The target is the tRNA threonylcarbamoyladenosine biosynthesis protein TsaE from Actinomycetota.

Target sequence: MILRETGVDLERLEEIGRRLAQVLRPGDVVLLFGPLGAGKTTLIRVVARALGVTDTVRSPSFTIANIYSGAVTVNHLDLYRLEGIEAEDALALEEYLTADAVVLIEWPEAGRDRLEEPTFEIHLEHESLQTRSVRVEAGSEAGAARWAAADPGEGGL

Starting nanobody, numbered sequentially: EVQLVESGGGLVQPGGSLTLSCAASGSGFSINAMAWYRQAPGKKRELVAEIYSDGFTNYMDSVKGRFTISRDNAKNSVYLQMNSLRAEDTAVYYCAADTYDPRDGRQHHWGQGTLVTVSS

All structures and effects on binding here are a model's predictions, not measurements.

## Trial 1: D98I

Is binding better after D98I, or not?

Prediction: Not. It is far worse. The binder's Asp98, in CDR3, hydrogen-bonds to target Ser61 and rests against Ser61 and Phe62. Isoleucine's side chain cannot make that bond, which may be why the model finds no convincing placement for the variant. The starting design remains the incumbent.

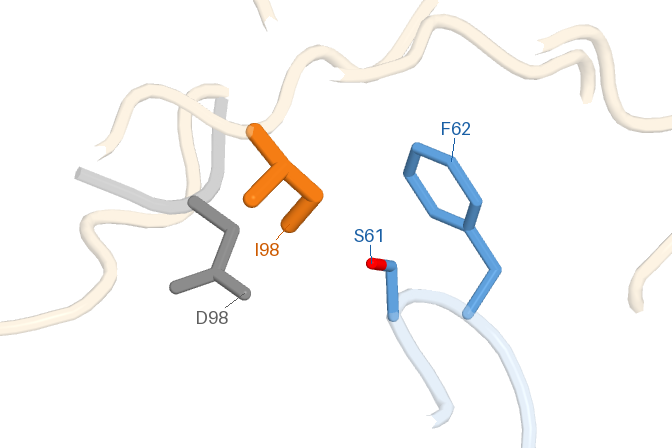
D98I beside target Ser61 and Phe62, with the old side chain gray, the new one orange and target residues blue. In every panel, a dashed line is a polar contact in that particular model; the discussion ignores those that don't recur across predictions.

## Trial 2: Q107P

Should you expect Q107P to leave binding intact, or change it?

Prediction: Change it, for the worse. Gln107 in CDR3 only grazes target Tyr80, so its contacts do not explain the loss, and the variant's placement is uncertain. Proline restricts the backbone and may disturb the binder's neighboring Arg106 and His108, which both engage the target.

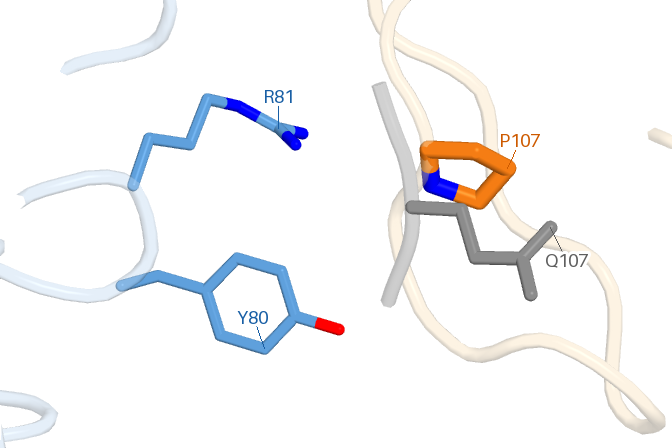
Q107P beside target Tyr80 and Arg81.

## Trial 3: H108R

Does the H108R variant gain or lose affinity?

Prediction: It gains affinity and becomes the incumbent. Like histidine, arginine at this CDR3 position hydrogen-bonds to the backbone of target Ser61 and lies against Phe62 and Arg81, though it gives up Tyr80 and brings a like charge near Arg81.

Elsewhere, binder Asp98 gains a salt bridge to target Arg81, binder Glu50 a hydrogen bond to target Thr63, and binder Tyr52 contact with target Pro60. These may outweigh the repulsion and the contacts shed by binder Asp98 and Arg106.

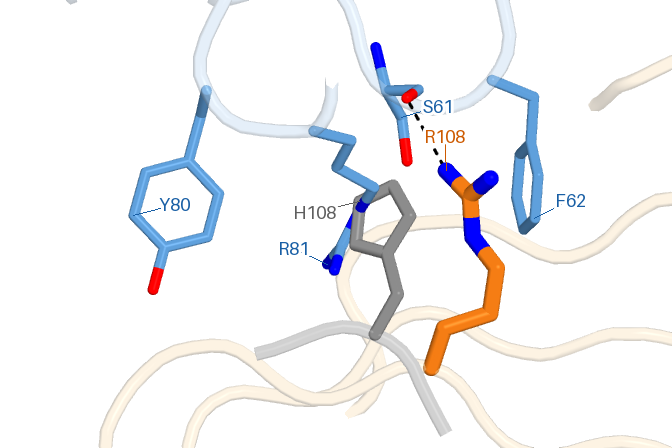
H108R with target Ser61, Phe62, Tyr80 and Arg81.

## Trial 4: A33Y

True or false: A33Y strengthens binding?

Prediction: False; binding gets far weaker. Ala33 in CDR1 is among the binder residues surrounding target Phe62. A tyrosine probably crowds the space that ring occupies, although no reliable complex emerges to show it.

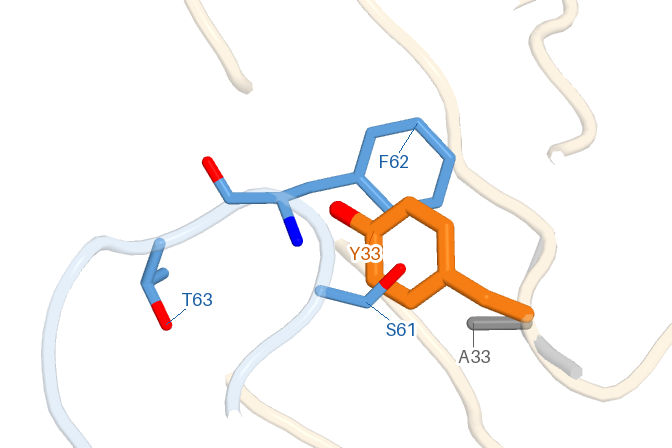
A33Y, laid onto the earlier design's pose, with target Ser61, Phe62 and Thr63.

## Trial 5: N32D/E50R/R108K

Does N32D/E50R/R108K retain, exceed or fall short of the incumbent's binding?

Prediction: It falls far short. In the incumbent, Asn32 in CDR1 brushes target Ser61, Glu50 in CDR2 hydrogen-bonds to target Thr63 and the Phe62 backbone, and Arg108 bonds to the target's Ser61 backbone. The variant cannot be placed with confidence. Reversing Glu50's charge is a plausible cause, but the mutations are not tested separately.

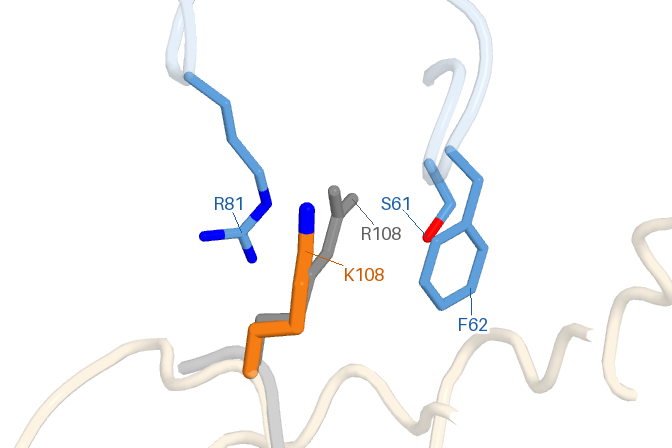
R108K, laid onto the earlier design's pose, with target Ser61, Phe62 and Arg81.

## Trial 6: F56Y/R106S

Which word fits binding after F56Y/R106S: stronger or weaker?

Prediction: Weaker, by a wide margin. Phe56 in CDR2 lies against target Arg58, while Arg106 in CDR3 forms a salt bridge with target Asp78 and touches Leu36 and Tyr80. Tyrosine keeps a ring, whereas serine has neither arginine's reach nor its charge. R106S is thus the likelier cause, though the variant has no dependable structure to check.

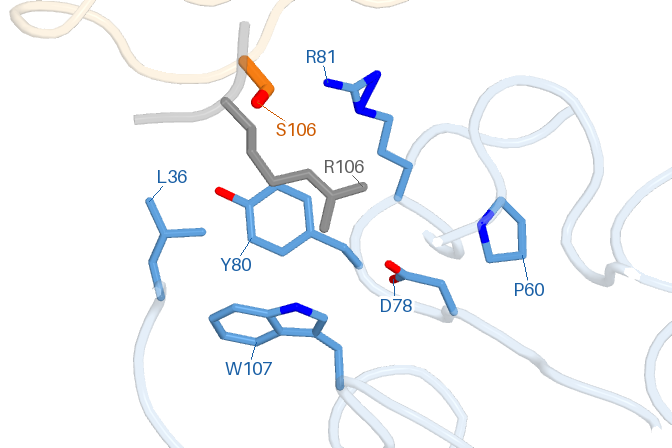
R106S with target residues including Leu36, Asp78 and Tyr80.

## Trial 7: Q107G

Is binding better after Q107G, or not?

Prediction: Not better; about unchanged. Binder Gln107 hardly meets target Arg81. Glycine makes a backbone hydrogen bond to it, while binder Glu50 loses its bond to target Thr63, so the changes may cancel. The glutamine side chain seems dispensable, but the incumbent stays as it is.

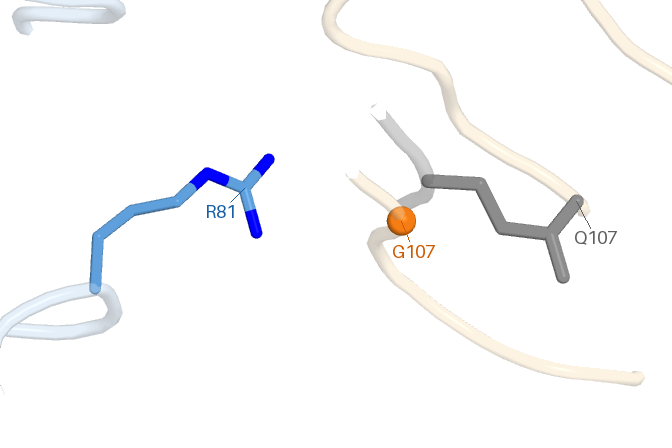
Q107G beside target Arg81.

## Trial 8: A35F/R106N

Should you expect A35F/R106N to leave binding intact, or change it?

Prediction: Change it, much for the worse. Ala35 in CDR1 touches target Phe62, where another ring may not fit. Asparagine at binder position 106 cannot keep the salt bridge to target Asp78. Either mutation could explain why the model settles on no clear arrangement.

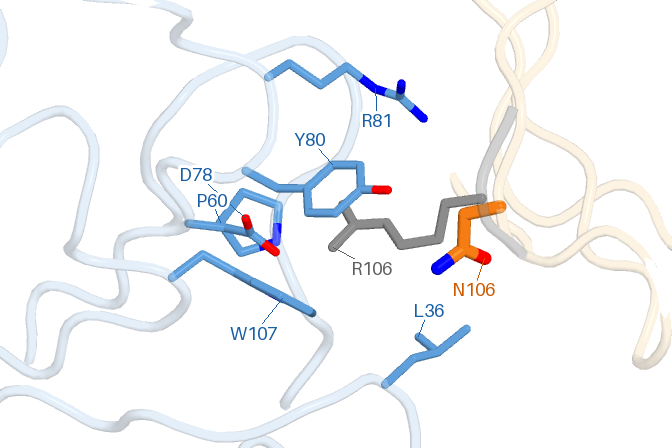
R106N, laid onto the earlier design's pose, with target residues including Asp78 and Tyr80.

## Trial 9: Y52F/R108F

Does the Y52F/R108F variant gain or lose affinity?

Prediction: It gains affinity, and both mutations carry forward. Phe52 in CDR2 still rests on target Arg58 and Ser61, while binder Phe108 lies against target Ser61, Phe62, Tyr80 and Arg81. Both positions lose their hydrogen bonds to the Ser61 backbone, and binder Asp98 loses its salt bridge.

In return, binder positions 106 and 108 no longer hold positive charge close to target Arg81. Aromatic packing with less repulsion may explain the gain, though neither mutation is isolated.

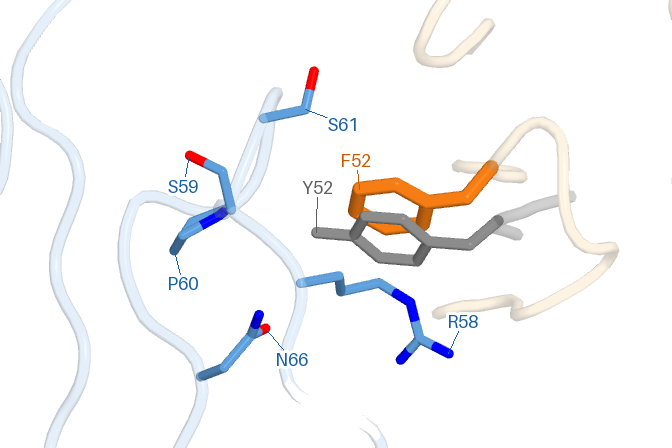
Y52F with target residues including Arg58, Pro60 and Ser61.

## Trial 10: A33I/F56W/A97V

True or false: A33I/F56W/A97V strengthens binding?

Prediction: False; binding gets much weaker. Each mutation enlarges a binder side chain: Ala33 against target Phe62, Phe56 against target Arg58, and Ala97, in CDR3, just within reach of Phe62. Crowding is a reasonable guess, but the variant's placement is too uncertain to say where.

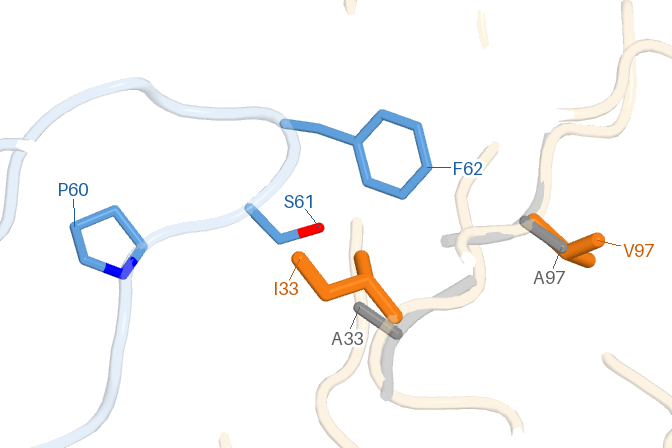
A33I and A97V, laid onto the earlier design's pose, with target Pro60, Ser61 and Phe62.

## Trial 11: F52Y/D101G/Q107G

Does F52Y/D101G/Q107G retain, exceed or fall short of the incumbent's binding?

Prediction: It exceeds it and becomes the incumbent. Binder Tyr52 regains its hydrogen bond to the backbone of target Ser61 and keeps its packing. In CDR3, Asp101 and Gln107 have no lasting target contact, and the glycines replacing them only skim target Leu36 and Tyr80, respectively. The restored bond may help, as may a more pliable loop; their shares cannot be separated.

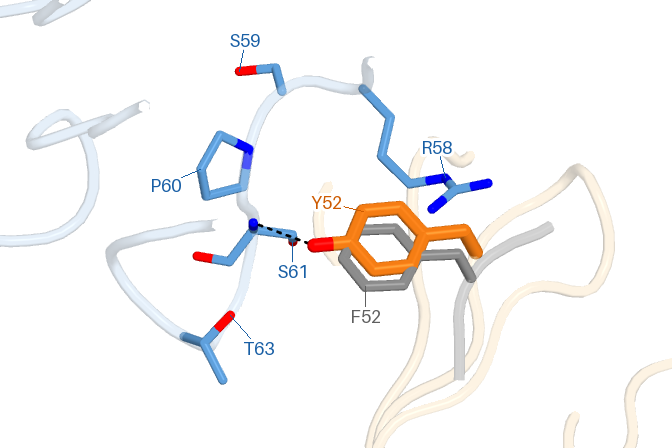
F52Y with target residues including Arg58, Ser61 and Thr63.

## Trial 12: A33I

Which word fits binding after A33I alone: stronger or weaker?

Prediction: Much weaker. Binder Ile33 touches target Ser61 as well as Phe62, but binder Glu50 loses its packing and backbone hydrogen bond with Phe62, and binder Tyr52 loses its bond to Ser61. As suspected for tyrosine here, extra bulk appears to spoil the surrounding fit.

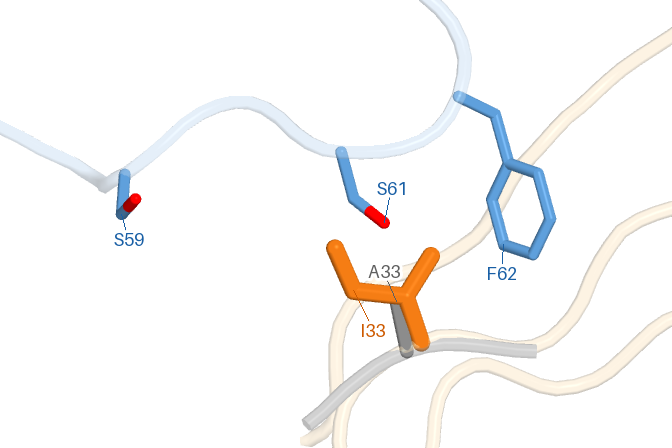
A33I with target Ser59, Ser61 and Phe62.

## Trial 13: Y52W/G105A

Is binding better after Y52W/G105A, or not?

Prediction: Not. It is far worse. Binder Trp52 still lies against target Arg58 and Ser61 but lacks tyrosine's hydrogen bond, and Ala105 in CDR3 loses glycine's faint contact with target Leu36. Despite new contacts elsewhere, binder Glu50 loses its bonds to target Phe62 and Thr63, and framework Lys44 its salt bridge to target Glu88. Either mutation may be shifting the interface.

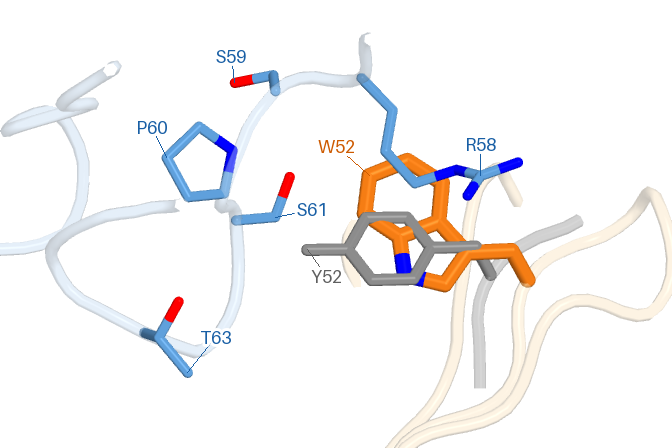
Y52W with target residues including Arg58, Ser61 and Thr63.

## Trial 14: F56S/D98Q/G101L

Should you expect F56S/D98Q/G101L to leave binding intact, or change it?

Prediction: Change it, greatly for the worse. Binder Ser56 trades ring packing on target Arg58 for a hydrogen bond. In CDR3, Gln98 keeps the bond to target Ser61, and Leu101 makes no consistent contact. Other hydrogen bonds appear, yet binder Glu50 again loses those to target Phe62 and Thr63. No single mutation can be blamed, but new bonds seem a poor substitute for the lost ones.

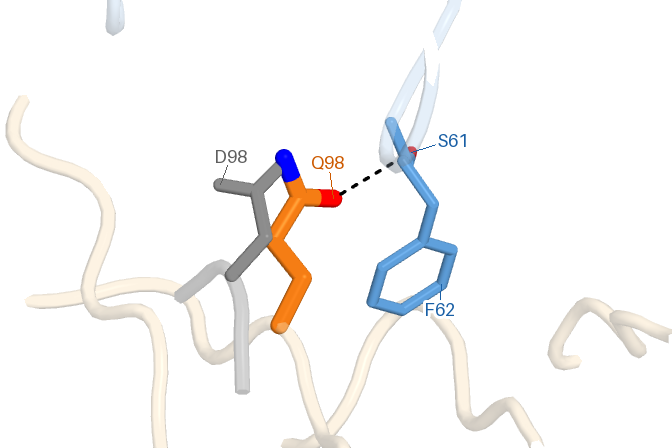
D98Q beside target Ser61 and Phe62.

## Trial 15: D98G/Y100F

Does the D98G/Y100F variant gain or lose affinity?

Prediction: It loses a great deal. Glycine removes the binder side chain that bonds to target Ser61 and touches Phe62. Phenylalanine keeps the ring that Tyr100, in CDR3, sets against target Leu36. That points toward D98G, though only tentatively, since the mutations come together and yield no trustworthy complex.

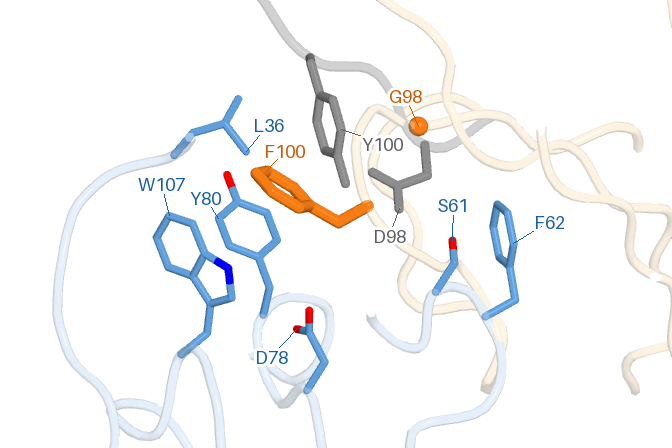
D98G and Y100F, laid onto the earlier design's pose, with target residues including Leu36, Ser61 and Phe62.

## Trial 16: A35D/D54G/R106E

True or false: A35D/D54G/R106E strengthens binding?

Prediction: False; binding gets far weaker. The model cannot seat this variant reliably, but the incumbent suggests why each mutation could hurt. A35D puts a charge against target Phe62, D54G removes a CDR2 salt bridge to target Arg58, and R106E faces target Asp78 with a like charge.

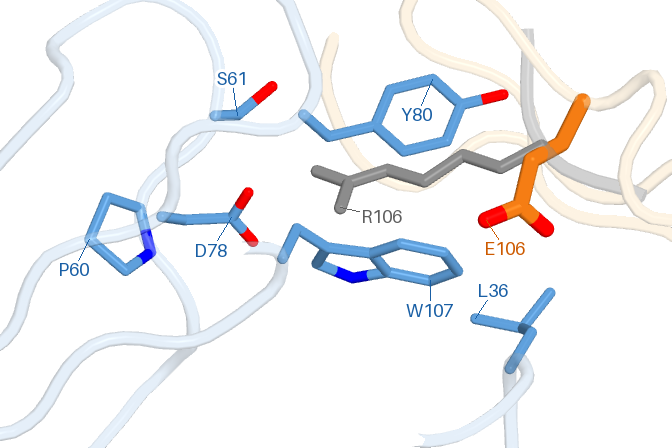
R106E, laid onto the earlier design's pose, with target residues including Asp78 and Tyr80.

## What the predictions favor

The best design is the trial 11 variant, which differs from the start by D101G/Q107G/H108F and is predicted to bind far better.

Final sequence: EVQLVESGGGLVQPGGSLTLSCAASGSGFSINAMAWYRQAPGKKRELVAEIYSDGFTNYMDSVKGRFTISRDNAKNSVYLQMNSLRAEDTAVYYCAADTYGPRDGRGFHWGQGTLVTVSS

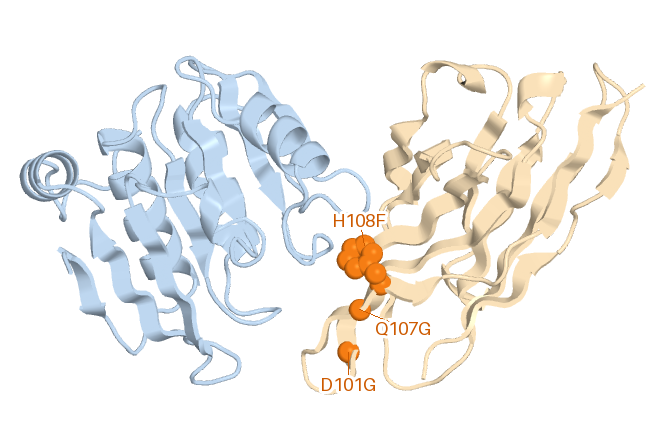
The final complex, with the target pale blue, the binder pale orange and side chains that differ from the start as orange spheres.

The predictions favor a binder that encloses target Phe62, using small alanines at 33, 35 and 96 together with Tyr37, Leu47 and Phe108. Polar groups complete the fit: binder Glu50 bonds to target Thr63 and the Phe62 backbone, while binder Tyr52 and Asp98 bond to target Ser61.

Around this center, they favor complementary charges, pairing binder Asp54, Arg106 and Lys44 with target Arg58, Asp78 and Glu88, respectively. Aromatic rings suit binder position 56 against target Arg58, 100 against Leu36, and 108 against Tyr80 and Arg81. Glycine is accommodated at 101 and 107.

The clearest things to avoid in the binder are bulk at 33, isoleucine at 98 and proline at 107. Replacing Ala35, Glu50, Phe56 or Arg106, or putting tryptophan at 52, also looks unfavorable, though that evidence comes only from combined mutations.